# Reading a minibinder's interface with a bacterial Hsp90 activator homolog

The binder covers a surface of strands and loops on Activator of Hsp90 ATPase homolog 1-like protein, where methionines and aromatic rings lie beside an acidic loop.

Target sequence: MPLKLIENIKLLLSRDELCGEWSSDDWSGFMMIMGSWMRINPDGTGNYRSWGIGDEGCEHYDFTGEFEWERIGKDKISIHEKGADSPEVIQYRLAKVNGRTELTSLQPKMGTIRLEAFWNFAQIMFKQN

Starting 77-residue minibinder: NRAEQLQEMLLFVLKQFAKAFGVSDETYDEIMRLYERIVKNVKSADDMAVAYSEIFAAAQTGSTDALIDKLKKYANQ

Predicted structure:
Amino acid sequence: MPLKLIENIKLLLSRDELCGEWSSDDWSGFMMIMGSWMRINPDGTGNYRSWGIGDEGCEHYDFTGEFEWERIGKDKISIHEKGADSPEVIQYRLAKVNGRTELTSLQPKMGTIRLEAFWNFAQIMFKQN
Amino acid sequence: NRAEQLQEMLLFVLKQFAKAFGVSDETYDEIMRLYERIVKNVKSADDMAVAYSEIFAAAQTGSTDALIDKLKKYANQ
Repeated sequence: MPLKLIENIKLLLSRDELCGEWSSDDWSGFMMIMGSWMRINPDGTGNYRSWGIGDEGCEHYDFTGEFEWERIGKDKISIHEKGADSPEVIQYRLAKVNGRTELTSLQPKMGTIRLEAFWNFAQIMFKQN
Repeated sequence: NRAEQLQEMLLFVLKQFAKAFGVSDETYDEIMRLYERIVKNVKSADDMAVAYSEIFAAAQTGSTDALIDKLKKYANQ
């Protein structure tokens, strides 16, 4: 079997490197906990959840959303959230650090904050098993 | 709407800060007034993300003065 054909068969059988479940580490401080989660599906769909839980009697937030996605380059995808007027191009980086697969959006960078839906505000997302 | 999500996240952070560090009623009212001006002045999701990031970083120091200074920066744009 030619090497090129074998590579094509492996590509057809393999999932995209982004497919799967991702979550941020929880952040806690100021009597609150914040976190985020998303799933990227091989069929070009996905969804996310983002939350903040405060002390008793405090308002919290809990966002969910659905999106479509498409690979447009080696480190680039297009994400179109349901209800948005247009898609966004996201450049990302994957790295394996201390046995965890880390996903970061290169734009925009959010530094030390915990934000939701990584394509909006890049923080580190970790592959879940 | 991403800008609205960021606004809710910012409000949540400010309320939790005020509770955790026991700010006075006068300071709380000032923080809320500045928040309202930020929501009015900062329209795009990208601009709100930058504001949120800087304000949250100031809040992480635990300094009410640093937080108010950063809130003023974005409330007066």

Binder helix 1 runs across target Met32, Tyr61 and Phe63, while helix 3 meets target Trp27 and Phe30. All structures and binding effects here are computed, not measured. Each design makes swaps in the reference, meaning the best binder so far.

## Design 1

Q: Do L6F, K19Y and Q60H leave binding intact?

A: No, predicted binding suffers badly. In the reference, these positions touch target Phe121, Met31 with Cys58, and Trp27, respectively. The variant cannot be placed reliably, so its contacts cannot identify a culprit.

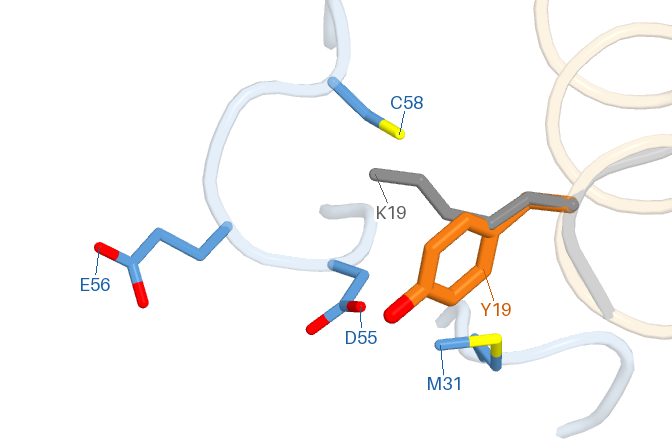
K19Y, overlaid on the earlier pose near target Met31 and Cys58, with the old side chain gray, the new orange and the target blue. The close-ups each come from a single predicted structure, whose polar contacts are dashed; the description keeps to bonds found in a majority of the models.

## Design 2

Q: True or false: Q16N, A59I and Y74F change binding very little.

A: False; predicted binding improves. The binder's shorter Asn16 trades a backbone hydrogen bond with target Met31 for one with Asp55. Binder Ile59 offers target Phe30 more nonpolar surface, while position 74 makes no lasting contact. Either interface change could help, and all three swaps carry forward.

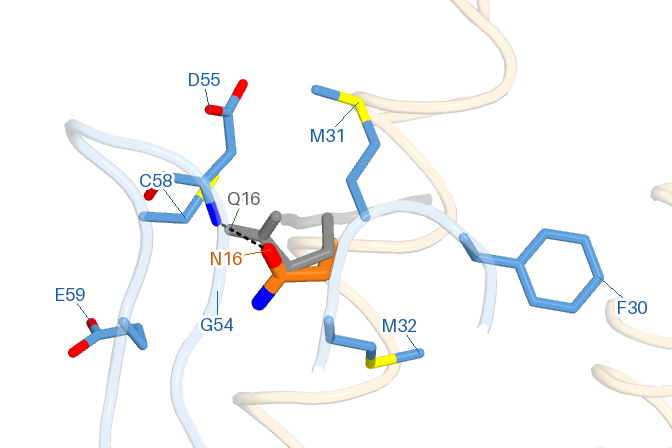
Q16N among target Met31, Met32, Asp55 and Cys58.

## Design 3

Q: Would dropping A20F with S53N mean missing a better binder?

A: Yes, it is predicted to bind better, and becomes the reference. Binder Phe20 meets target Phe30 and Met31 as alanine did, but a ring plausibly covers these greasy side chains more fully. Binder Asn53 also reaches target Met110, so the credit may be shared.

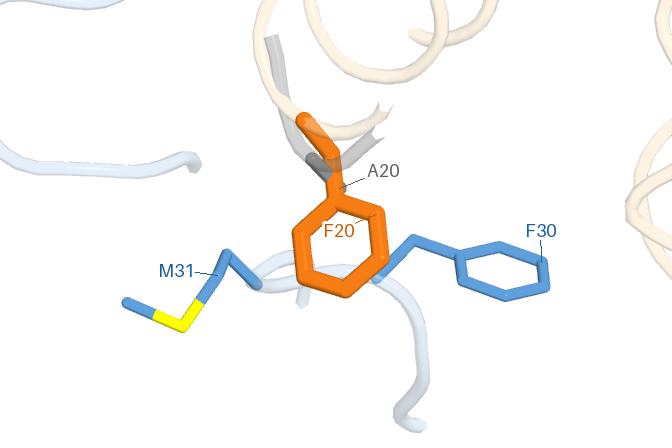
A20F beside target Phe30 and Met31.

## Design 4

Q: How does the F20M, I59F, G62A variant fare against the reference?

A: It fares worse in the prediction. Binder Met20 keeps the ring's partners, Ala62 settles against target Phe30, and binder Phe59 adds target Trp27 and Met32. However, binder Val13 loses target Met32 and Met34, suggesting that the added bulk crowds helix 1.

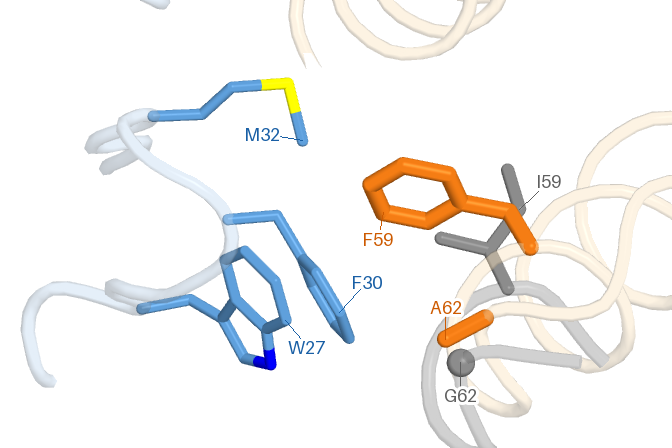
I59F and G62A near target Trp27, Phe30 and Met32.

## Design 5

Q: Does binding survive F12Y, K19T and F21R?

A: No, modelled binding falls sharply, with no dependable placement. Binder Phe12 had nestled among target Met32, Met34, Gly52 and Tyr61, where a hydroxyl may not fit. Threonine cannot keep binder Lys19's salt bridge to target Asp55, and arginine puts charge where a ring met target Phe30.

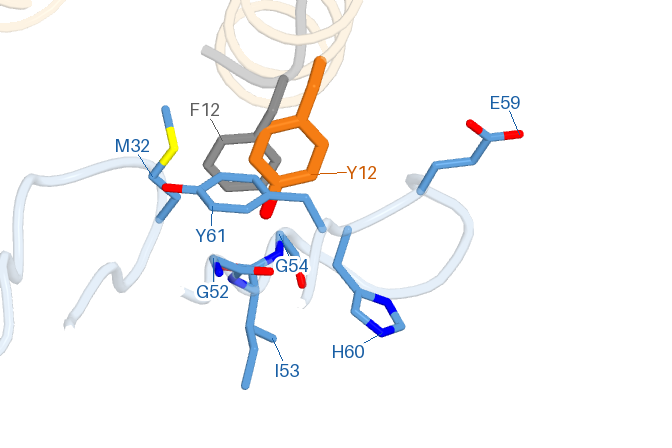
F12Y among target Met32, Gly52 and Tyr61.

## Design 6

Q: True or false: R2L and N16I make little difference.

A: False; computed binding deteriorates greatly, and the pose is uncertain. Binder Arg2 had paired with target Glu88, and binder Asn16 had hydrogen-bonded to the backbone of target Asp55. Hydrocarbon side chains can do neither, which may explain the loss.

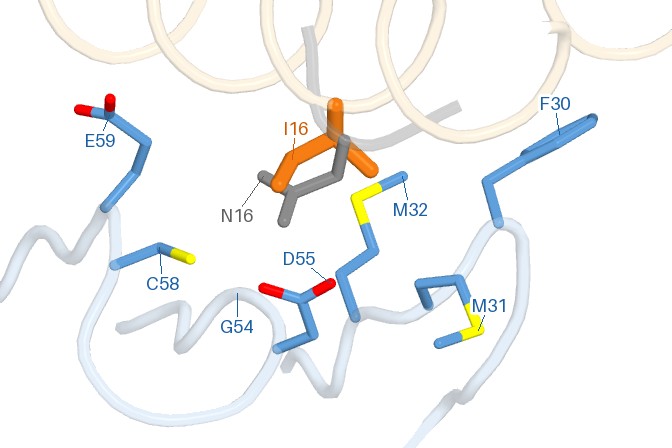
N16I near target Met32, Asp55 and Cys58.

## Design 7

Q: Would skipping Q5K, L6F and E8Q overlook an improvement?

A: Yes, predicted binding improves, and all three join the reference. Binder Lys5 retains the hydrogen bond to target Tyr48 and adds a salt bridge to Glu81. Binder Phe6 spreads over target Asn120, Phe121 and Ala122, where leucine met only Asn120. Binder Gln8 stays on target Phe63 while shedding a negative charge, which may suit this acidic surface. Their contributions cannot be separated.

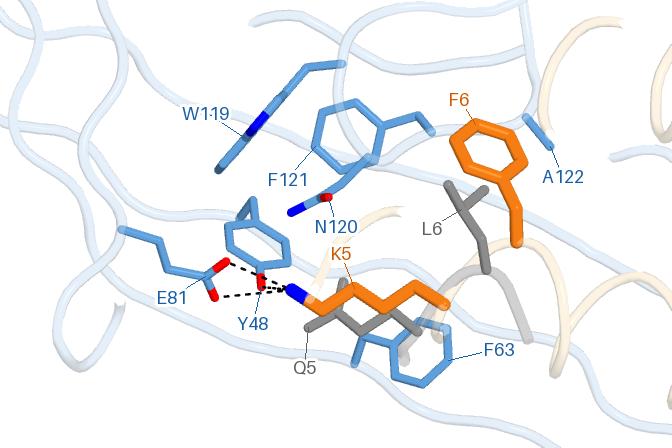
Q5K and L6F near target Tyr48, Glu81, Asn120 and Phe121.

## Design 8

Q: How do R2S, F12V and F20L fare together?

A: Far worse by prediction, with no trustworthy pose. Serine cannot form the salt bridge to target Glu88, valine probably underfills the pocket by target Met32 and Tyr61, and leucine removes a ring from target Phe30.

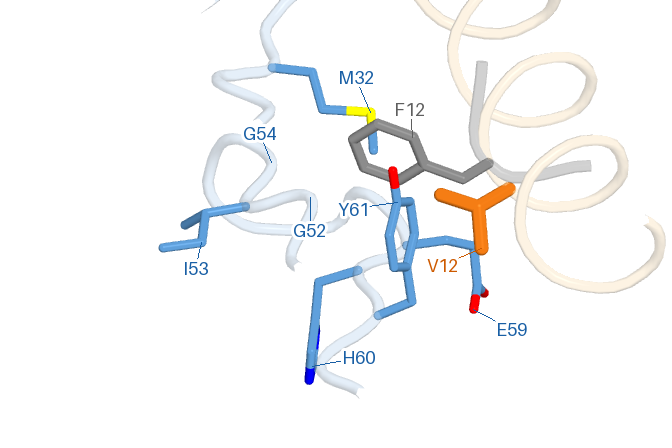
F12V among target Met32, Gly52 and Tyr61.

## Design 9

Q: Do L11A, Y52D and N53L preserve binding?

A: No, expected binding drops steeply, and no convincing pose emerges. Binder Leu11 only grazed the target, so the other swaps are likelier causes. Aspartate puts charge where tyrosine met target Ala122, and leucine cannot supply asparagine's hydrogen bond to the backbone of target Glu116.

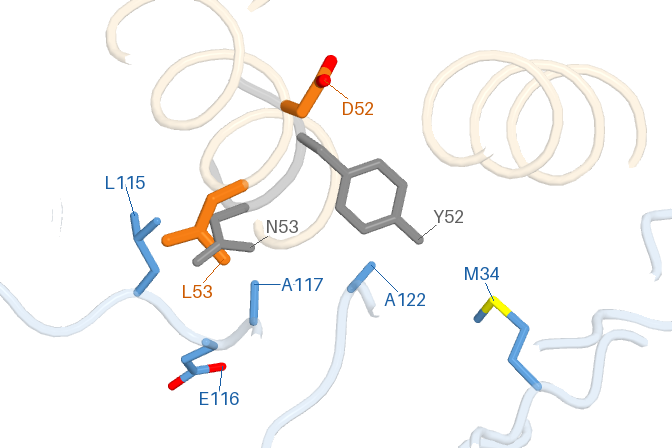
N53L and Y52D, overlaid on the earlier pose near target Glu116 and Ala122.

## Design 10

Q: True or false: F12W and D47L hardly affect binding.

A: False; predicted binding is far poorer. Binder Trp12 occupies the pocket and hydrogen-bonds to the backbone of target Glu59, but may be too large: binder Val13 loses target Met34, and binder Lys15 loses target Glu59. D47L also removes a salt bridge to target Lys109.

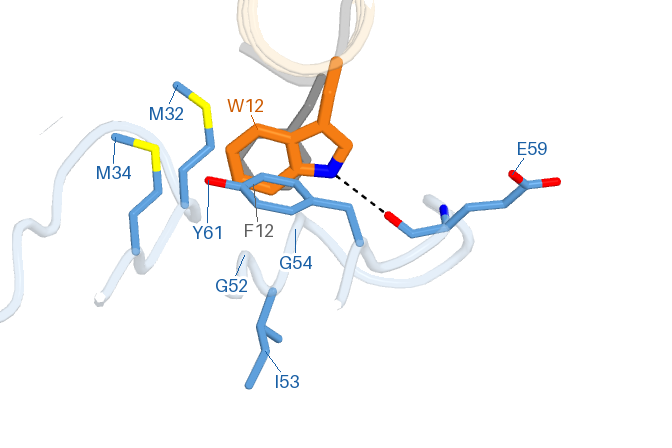
F12W among target Met32, Met34, Glu59 and Tyr61.

## Design 11

Q: Would discarding K5Q with F21Y cost a better binder?

A: No, modelled binding declines greatly. Binder Gln5 still bonds to target Tyr48 but loses the charge pairing with Glu81. Binder Tyr21 stays on target Phe30, while binder Asp47 parts from target Lys109. The lost salt bridges plausibly matter, though the new hydroxyl may too.

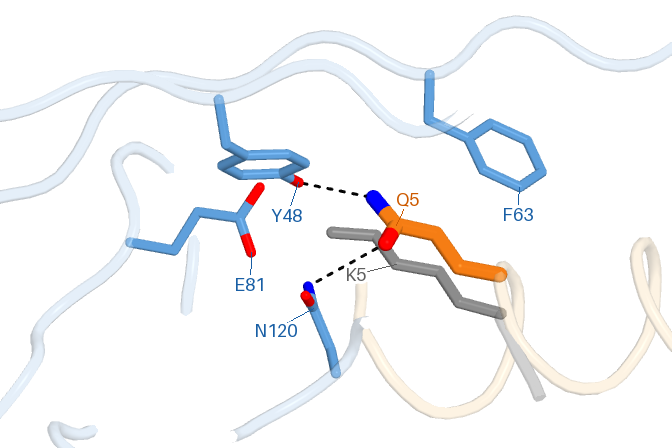
K5Q near target Tyr48, Phe63 and Glu81.

## Design 12

Q: How does R2Y with Q60R compare with the reference?

A: It is predicted to fare far worse. Binder Tyr2 hydrogen-bonds to target Glu81, abandoning arginine's contacts with Glu88, Trp119 and Asn120. Binder Arg60 merely brushes target Trp27, where glutamine rested. The new bond apparently cannot repay these losses.

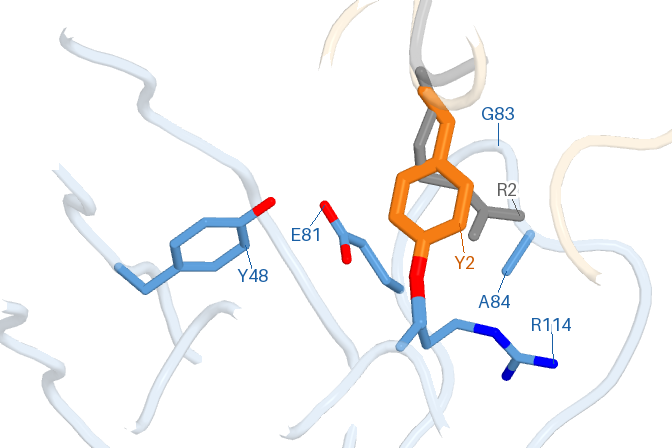
R2Y near target Glu81 and Ala84, with the old binder overlaid on the new pose.

## Design 13

Q: Does binding hold up under K15A, F17W and F20M?

A: No, computed binding is severely impaired. Binder Ala15 still touches target Glu59 but forms no salt bridge. Binder Trp17 newly reaches target Phe30, and binder Met20 keeps its predecessor's partners. The missing charge or the missing ring could be responsible, as could tryptophan's bulk.

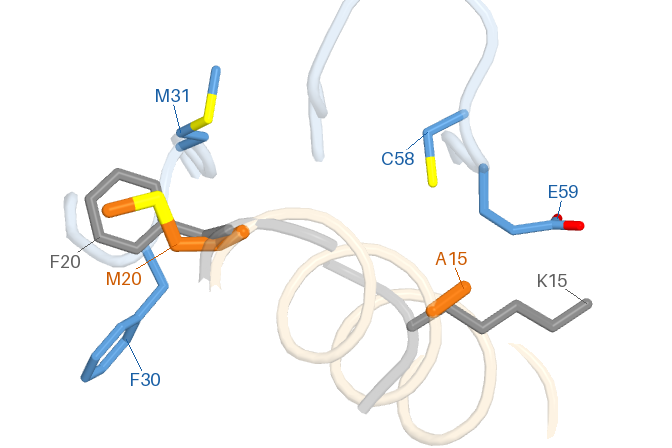
F20M and K15A near target Phe30, Met31 and Glu59.

## Design 14

Q: True or false: K5H, N16R and G62L leave binding much the same.

A: False; predicted binding worsens greatly. Binder Arg16 gains salt bridges to target Asp55 and Glu59, and binder Leu62 leans on target Phe30. Yet binder His5 lacks the bridge to target Glu81, and binder Lys19 loses its bond to the backbone of target Glu56. New contacts seem to come at the expense of established ones.

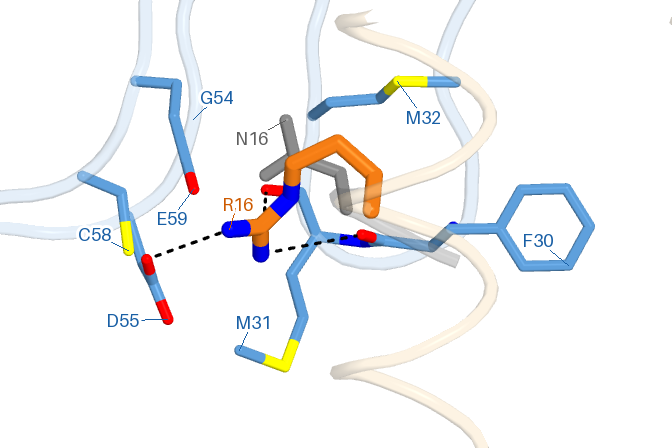
N16R near target Met31, Asp55 and Glu59.

## Design 15

Q: Would leaving out F6N with F21K forfeit a gain?

A: No, expected binding declines. Binder Asn6 leaves the patch around target Phe121, binder Lys21 leaves target Phe30, and the pose shifts. Polar side chains appear to be poor substitutes for these rings.

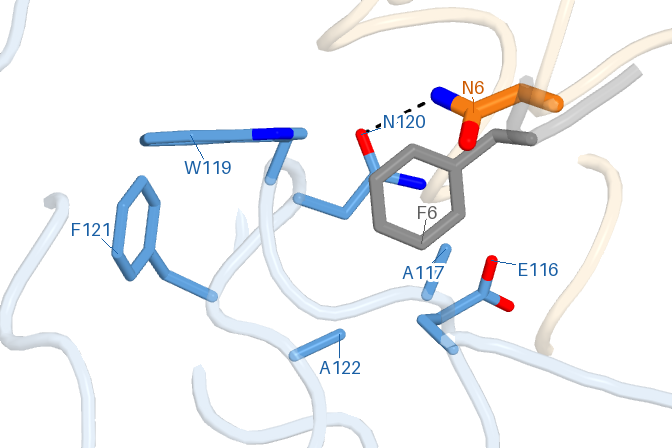
F6N near target Glu116, Asn120, Phe121 and Ala122.

## Design 16

Q: How does the K5D, F6S, K19M variant fare?

A: Far worse, as modelled. Replacing the lysines removes salt bridges to target Glu81 and Asp55, and aspartate may be repelled by nearby acids. Binder Ser6 keeps none of phenylalanine's contacts.

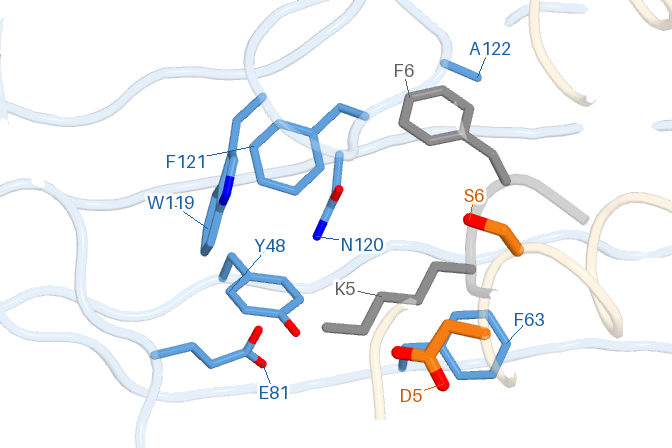
K5D and F6S near target Phe63, Glu81 and Phe121.

## Design 17

Q: Do D46P, Y52F and F56E leave binding intact?

A: No, predicted binding is much weaker. Binder Phe56 lay against target Trp27 and Met34, whereas glutamate only skims Trp27, probably a costly exchange. Binder Phe52 also moves from target Ala122 to Met34, and binder Pro46 loses target Pro108.

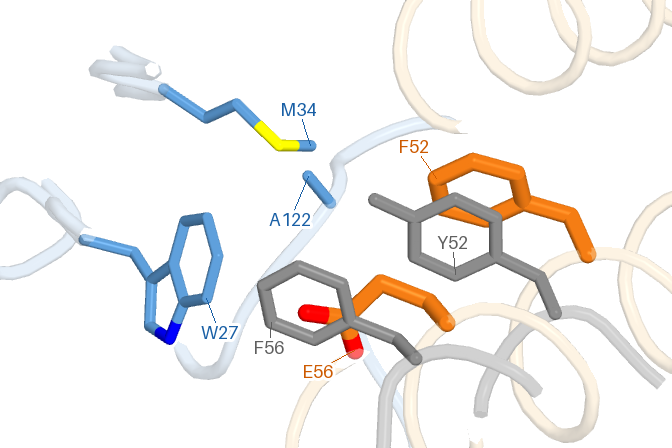
F56E and Y52F near target Trp27, Met34 and Ala122.

## What this target wants

Design 7 is the best overall, with far better predicted binding than the start. It carries Q5K, L6F, E8Q, Q16N, A20F, S53N, A59I and Y74F.

Final sequence: NRAEKFQQMLLFVLKNFAKFFGVSDETYDEIMRLYERIVKNVKSADDMAVAYNEIFAAIQTGSTDALIDKLKKFANQ

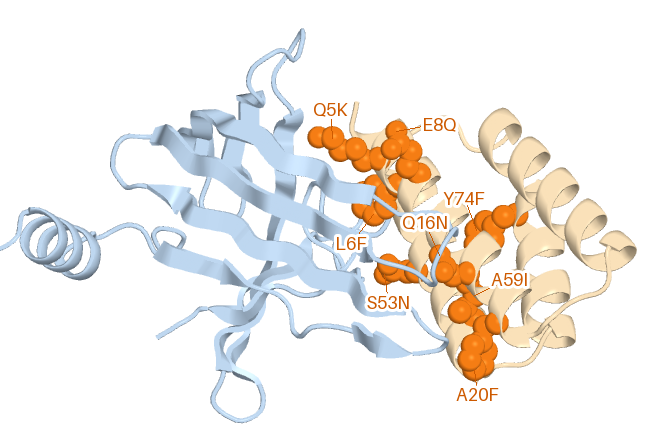
The final complex, with the target pale blue, the binder pale orange and the side chains changed from the start as orange spheres.

Because swaps always came in groups, preferences at single positions are inferences. The predictions favor a nonpolar core, with binder Phe12 in the pocket by target Met32 and Tyr61, and binder Phe6 on target Phe121. Binder Phe20, Phe21 and Ile59 surround target Phe30, and binder Phe56 covers target Trp27 and Met34.

Around that core they favor complementary charge: binder Arg2, Lys5, Lys15, Lys19 and Asp47 pair with target Glu88, Glu81, Glu59, Asp55 and Lys109, respectively. Small amides at binder positions 16 and 53 bond to the target's backbone. The predictions argue against resizing binder Phe12, making the contacting rings polar, giving up salt bridges, or adding bulk that displaces a neighbor's contacts.